# Side-chain substitutions in a nanobody designed against FliS

The target was FliS, a flagellar secretion chaperone from Heliobacteriaceae, represented by this sequence: MATAKPVSTYQTQQVLTRPKEELPLLLYGGAIRFINQSLQAIDKGDKQEAHNSNIRAQDIILELMSTLDMNMEISKSLYSLYEYIQHRLVQGNIAKDKVQLEEARGMLEEMRDTWAEAVKLARKERGVVNE

The starting binder was a nanobody of 122 residues: QVQLQESGGGLVQAGGSLRLSCAASGTTFRFAVMGWYRQAPGKEREFVATITIGGSATYADSVKGRFTISRDNAKNTVYLQMNSLKPEDTAVYYCAVQRNFLSVSVSSVTYWGQGTQVTVSS

Computed backbone of the complex, before any changes:
Amino acid sequence: MATAKPVSTYQTQQVLTRPKEELPLLLYGGAIRFINQSLQAIDKGDKQEAHNSNIRAQDIILELMSTLDMNMEISKSLYSLYEYIQHRLVQGNIAKDKVQLEEARGMLEEMRDTWAEAVKLARKERGVVNE
Amino acid sequence: QVQLQESGGGLVQAGGSLRLSCAASGTTFRFAVMGWYRQAPGKEREFVATITIGGSATYADSVKGRFTISRDNAKNTVYLQMNSLKPEDTAVYYCAVQRNFLSVSVSSVTYWGQGTQVTVSS
């Protein structure tokens, strides 16, 4: 029986063995890698690979959005950032526009770095209630 | 080097309105979060409002319903429309850009403007 599922694509062995707070880092990293692949495919004139790689990045952004608890105030800000990134990926894919893809990648890199710092801080302050 | 320049401050009667603006220069980079903070004499700097590049706004409870933040992404410019002003709104207002989208604390701010004085008289 085939057991692969769409959700299982993002639940690699690395994700299953890491704390919940590190999952966004893995997803940001994956999206960045697919955007890089799409950019390289554009440079080579391989429109099908550019499209396929971009769609994989878009799927990761949709996964990030689906994990948000919209009852939390910070999740509204995150959702709006992910929506903007998704829009740049969609428009950049239609036009094969590297500038829009590079903007999306830059934002994901900043979000990854910001998230990584927050996780480090939270681990040093483990047990502080008002974080 | 990024520079933030505020404008639009001044003296206004209670109940009046002001519109602040702040343009970021020295870069073509678009910031994920821009915002406004304020500092009254003898008080600590406090959060007023932020807005994401995607347009999601967050407000301090003390200004909800009276202040509206907006931004023009093409100009790297953020605005604060302040209505129904009260004497307790008197402060220096600082434009801010932040890399840390997870917090509105003062420590999350990457670049500060020089500040613009807002004075609300009774």

The site lay mainly on the target's helices. From the nanobody's third binding loop (CDR3), Phe101 and Leu102 reached a largely hydrophobic patch that included target Ile74, Leu78, Leu81, Met111 and Trp115. In CDR2, Thr52 and Ile53 met the target stretch from Ser77 to Tyr84, while Arg30 of CDR1 formed a hydrogen bond with target Tyr84 and a salt bridge with Glu103. Residues are numbered sequentially along each chain, without an antibody numbering scheme. Every structure was computed, and every outcome was inferred from those models rather than measured.

## Where CDR2 and CDR3 meet the helices

The Ser56Ala mutant outperformed the starting design in silico and was carried forward. Serine and alanine both only grazed target Lys76, Ser77 and Ser80, so the contacts did not explain the gain.

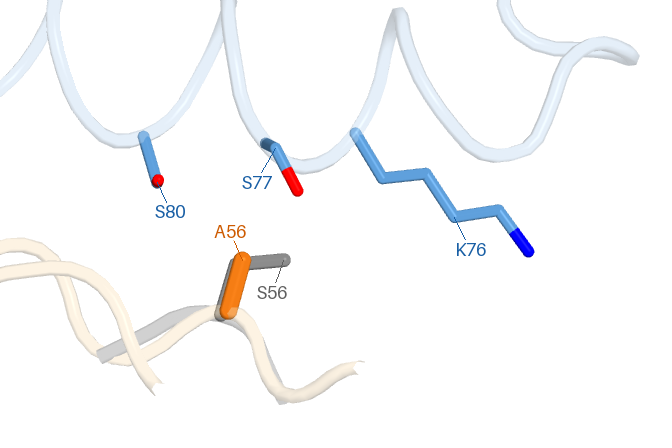
Ser56Ala beside target Lys76, Ser77 and Ser80, with the old side chain in gray, the new one in orange and target residues in blue. In every panel, a dashed line is a polar contact in that particular model; a bond that most other predictions lack is treated as absent in the text.

Leu102Pro ranked far worse than the best design so far. The leucine had rested against target Ile74, Thr114 and Trp115, whereas the mutant could not be placed reliably. Proline has a shorter reach and constrains the backbone, either of which could have disrupted this hydrophobic contact.

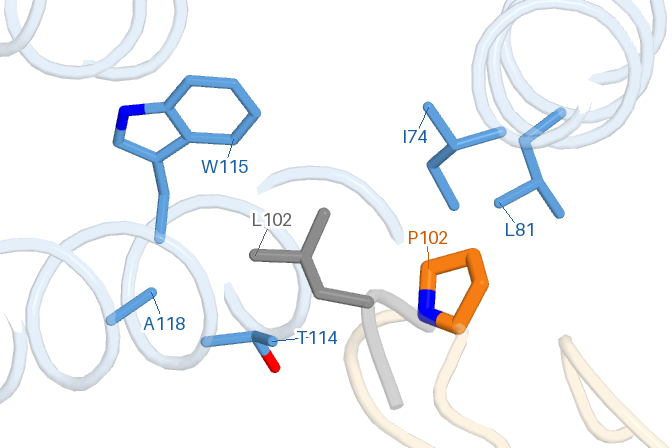
Leu102Pro, overlaid on the earlier pose, with target Ile74, Thr114 and Trp115.

Together, Thr52Leu and Arg99Leu were predicted to impair binding severely. Thr52 had packed against target Ser77 and Leu81 and hydrogen-bonded to Ser80, while Arg99 had lain against Glu110 and made a backbone hydrogen bond with Thr114. The leucines removed a hydroxyl and a positive charge from beside polar partners. No dependable pose emerged, and the two effects could not be separated.

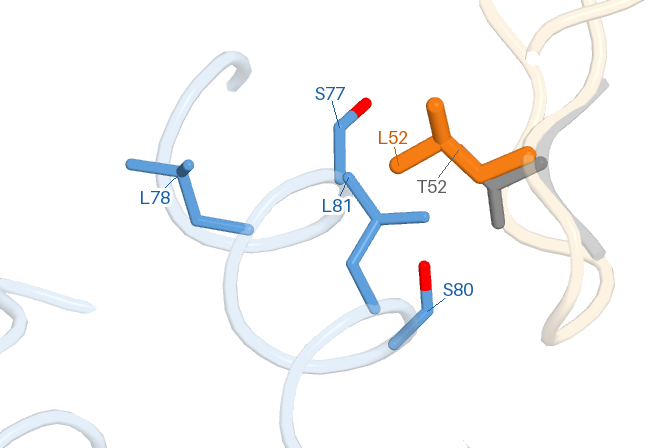
Thr52Leu, overlaid on the earlier pose, with target Ser77, Ser80 and Leu81.

Phe101Tyr left the ranking essentially unchanged and was not retained. The tyrosine kept the phenylalanine's packing against target Leu78, Leu81, Met111 and Thr114 and added hydrogen bonds to Tyr28 and the Met111 backbone, but lost the contact with Trp115. Elsewhere, binder Arg99 gained a salt bridge with target Glu110, and binder Arg30 no longer lay close to the like-charged target Arg88. The new bonds may merely have offset the lost packing and the cost of burying a hydroxyl.

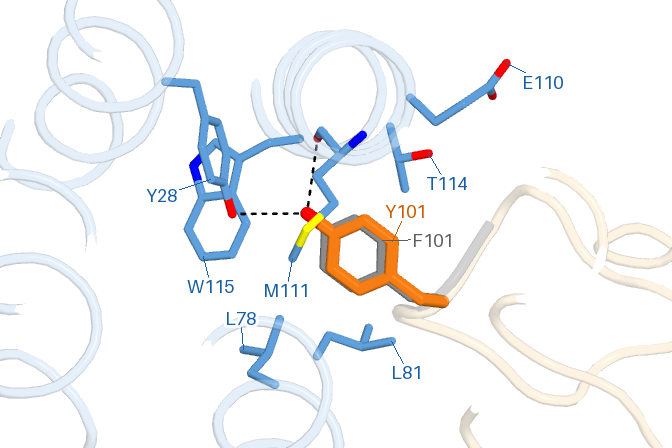
Phe101Tyr among target Tyr28, Leu78, Leu81, Met111, Thr114 and Trp115.

The mutant combining Thr52Gln and Arg99Tyr underperformed by a wide margin in silico, and its position on the target was uncertain. Glutamine may have been too long to reproduce the threonine's hydrogen bond to target Ser80, and tyrosine offered no positive charge to Glu110. Either could have been responsible.

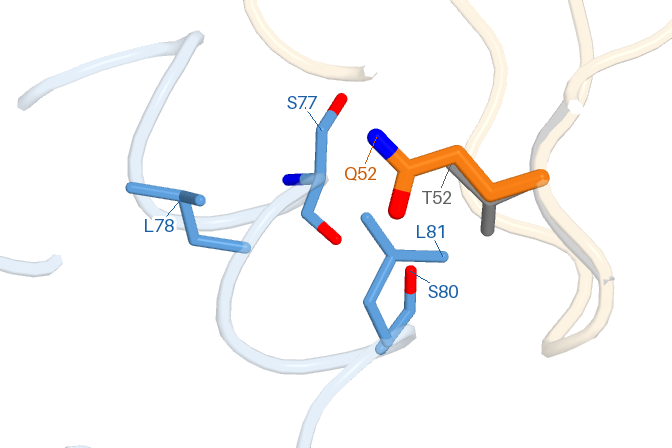
Thr52Gln, overlaid on the earlier pose, with target Ser77, Ser80 and Leu81.

Pairing Ala56Leu with Leu102Val also ranked far worse, with no convincing model of the complex. Leucine added bulk where alanine had skimmed target Lys76, Ser77 and Ser80, and valine shortened the side chain that had reached Ile74, Thr114 and Trp115. Crowding at one position and lost packing at the other were both plausible.

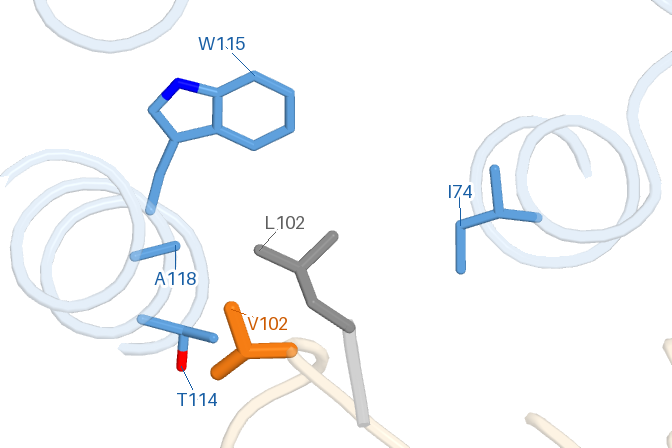
Leu102Val, overlaid on the earlier pose, with target Ile74, Thr114 and Trp115.

For Gly54His with Phe101Tyr, predicted binding was strongly impaired, and the pose was unreliable. Because the tyrosine alone had been tolerated in the hydrophobic patch, the histidine was the likelier cause. Gly54 had just brushed target Ser80, and a ring there may have lacked room or disturbed a turn that needed glycine's flexibility.

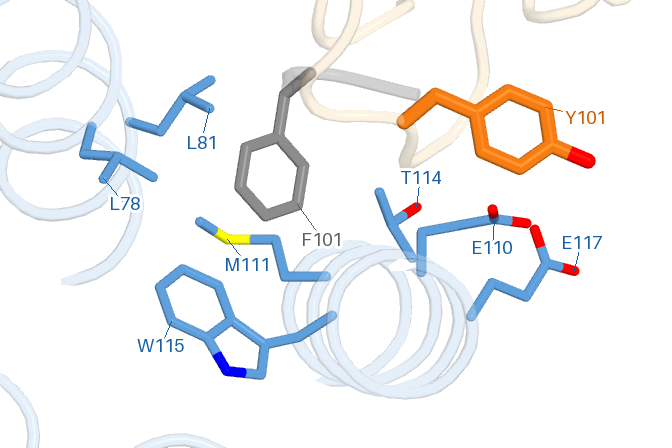
Phe101Tyr, overlaid on the earlier pose, with target Leu78, Leu81, Met111 and Trp115.

## The surface around target Leu81 and Tyr84

Ile53Ala ranked far below the best design so far. The isoleucine had packed against target Tyr84, and the mutant found no well-defined pose. A methyl group was probably too small to maintain contact with the aromatic ring.

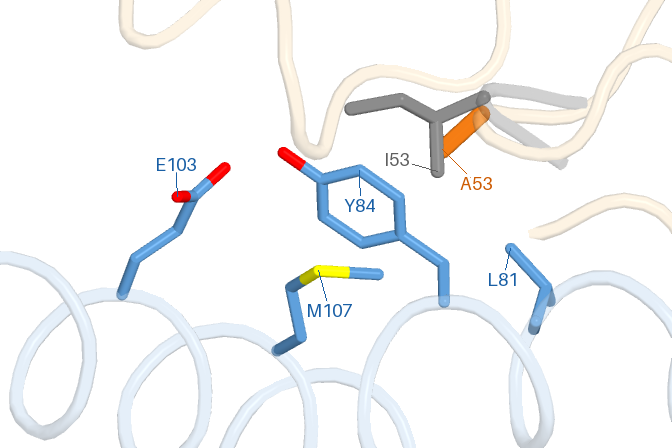
Ile53Ala, overlaid on the earlier pose, with target Leu81, Tyr84 and Met107.

In CDR1, Ala32Phe was predicted to impair binding greatly. The alanine had made only slight contact with target Leu81 and Met107, yet a larger side chain left the complex without a trustworthy model. The rigid phenyl ring may have exceeded the available space.

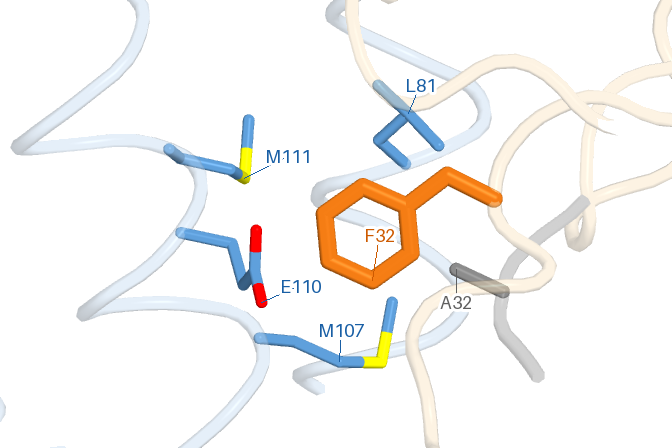
Ala32Phe near target Leu81, Met107, Glu110 and Met111.

Ile53Leu underperformed heavily in silico and likewise could not be positioned with confidence. Leucine matches isoleucine in size and hydrophobicity but branches farther from the backbone. Packing against target Tyr84, or the loop conformation behind it, therefore seemed to depend on shape as well as bulk.

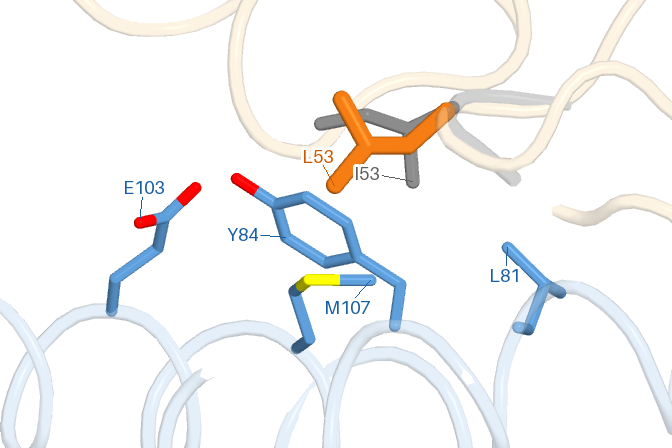
Ile53Leu, overlaid on the earlier pose, with target Leu81, Tyr84 and Met107.

Ala32Ile ranked far better and joined Ser56Ala in the best design so far. Where alanine had hardly reached target Leu81 and Met107, isoleucine packed against Leu81 and Glu110, whose side chain has a nonpolar stem. The results at this position suggested a gap that alanine underfilled and phenylalanine overfilled.

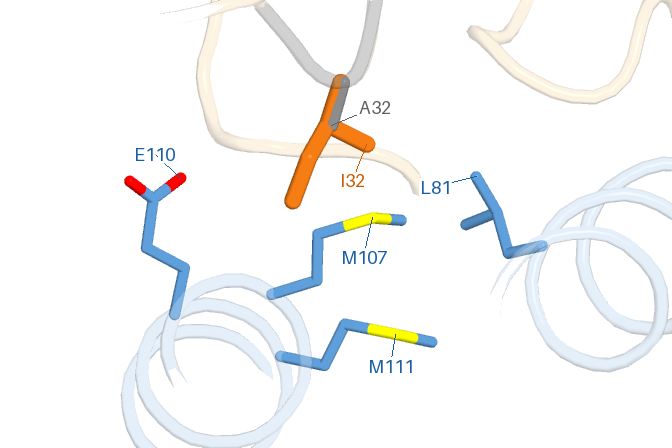
Ala32Ile, with the old binder overlaid on the new pose, near target Leu81, Met107 and Glu110.

Introducing Ile32Glu and Gly54Leu into that design made it rank far worse, and no credible pose remained. Glutamate replaced the packing against target Leu81 and Glu110 with a negative charge that Glu110 could repel. Leucine added bulk where glycine had lightly touched Ser80, Leu81 and Tyr84. Neither substitution was tested alone.

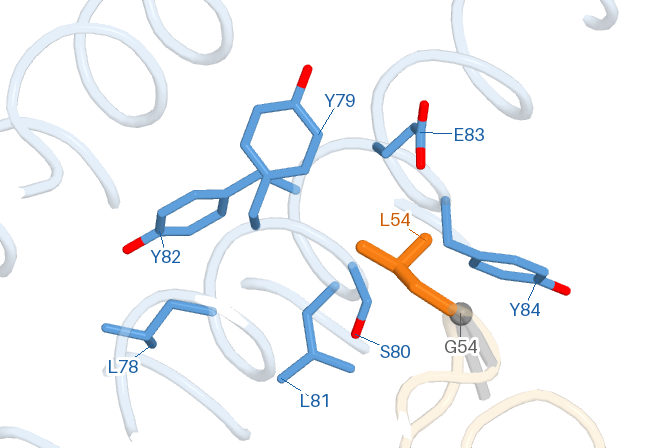
Gly54Leu, overlaid on the earlier pose, with target Ser80, Leu81 and Tyr84.

## Polar side chains around the hydrophobic patch

Arg30Ser with Gln98Ser was predicted to improve binding, and both were kept. In the Ile32 design, the only notable feature of binder Arg30 had been its proximity to the positively charged target Arg88. Ser30 instead hydrogen-bonded to target Glu110, and the pose shifted. Relief of repulsion and the new bond offered a reasonable explanation. However, although position 98 made no consistent target contact with either side chain, it could have acted through the loop, so the gain belonged to the pair.

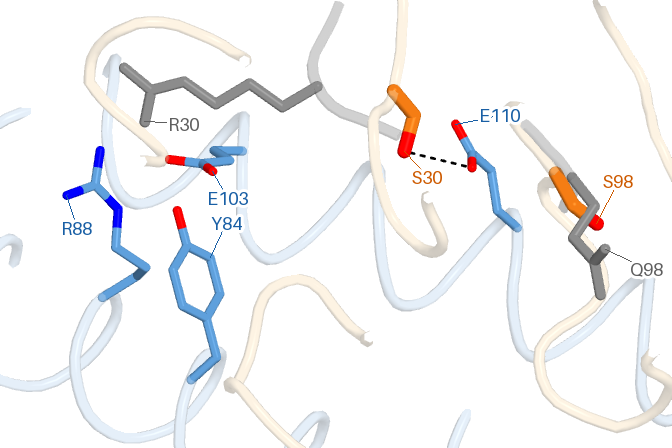
Arg30Ser and Gln98Ser with target Tyr84, Arg88, Glu103 and Glu110.

Ser105Val ranked far worse than this new best design. The serine had made glancing contact with target Pro6, while valine had no persistent partner. The pose moved, and binder Leu102 gained a backbone hydrogen bond with target Thr12. So small a lost contact hardly explained the drop, which may have reflected a change in CDR3 conformation.

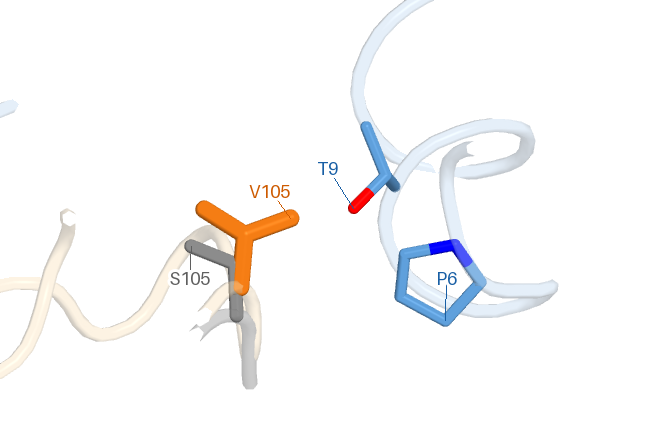
Ser105Val near target Pro6 and Thr9.

Thr52Ile substantially underperformed the best design so far in silico. Isoleucine preserved the packing against target Ser77 and Leu81 but lost the hydrogen bond to Ser80, and new bonds from the backbone of binder Gly54 and Gly55 to Ser80 did not compensate. With the earlier leucine and glutamine mutants, this suggested a need for a small side chain bearing a hydroxyl.

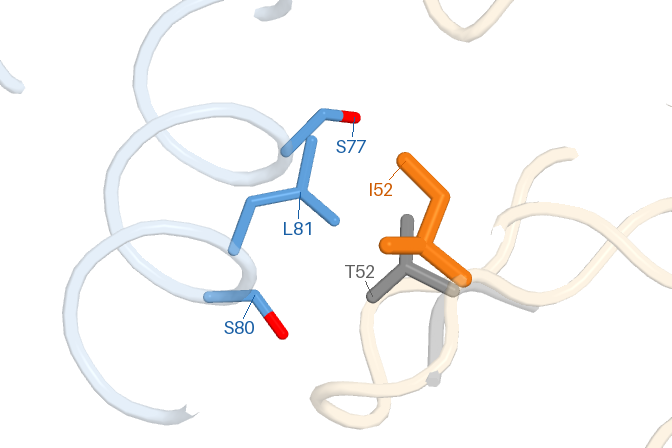
Thr52Ile beside target Ser77, Ser80 and Leu81.

## The interface as a whole

The best design overall carried Arg30Ser, Ala32Ile, Ser56Ala and Gln98Ser. It ranked far better than the start and had a confidently predicted interface.

Its sequence was: QVQLQESGGGLVQAGGSLRLSCAASGTTFSFIVMGWYRQAPGKEREFVATITIGGAATYADSVKGRFTISRDNAKNTVYLQMNSLKPEDTAVYYCAVSRNFLSVSVSSVTYWGQGTQVTVSS

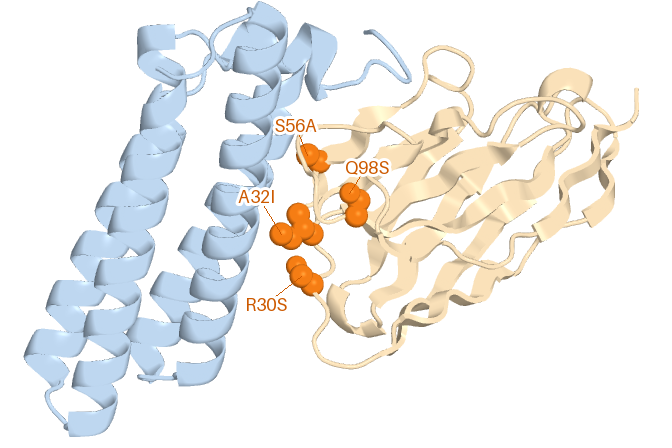
The final complex, with the target in pale blue, the binder in pale orange and side chains that differ from the start as orange spheres.

The predictions favored a binder built on closely fitted hydrophobic side chains. An aromatic ring at 101 occupied the patch formed by target Leu78, Leu81, Met111 and Trp115, with tyrosine offering no advantage over phenylalanine. Leucine at 102 covered target Ile74, Thr114 and Trp115. Isoleucine was preferred both at 32, against target Leu81, Met107 and Glu110, and at 53, against Tyr84 and Met107.

Around these, the models favored small residues: threonine at 52 to bond with target Ser80, alanine at 56 and serine at 105. Serine at 30, facing target Glu110, and the retention of Gly54 and Arg99 were supported only by double mutants. The single substitutions argued against a phenyl ring at 32, a smaller or differently branched residue at 53, proline at 102, valine at 105 and loss of the hydroxyl at 52. More tentatively, the predictions also disfavored bulk at 54, positive charge near target Arg88 and negative charge near target Glu110.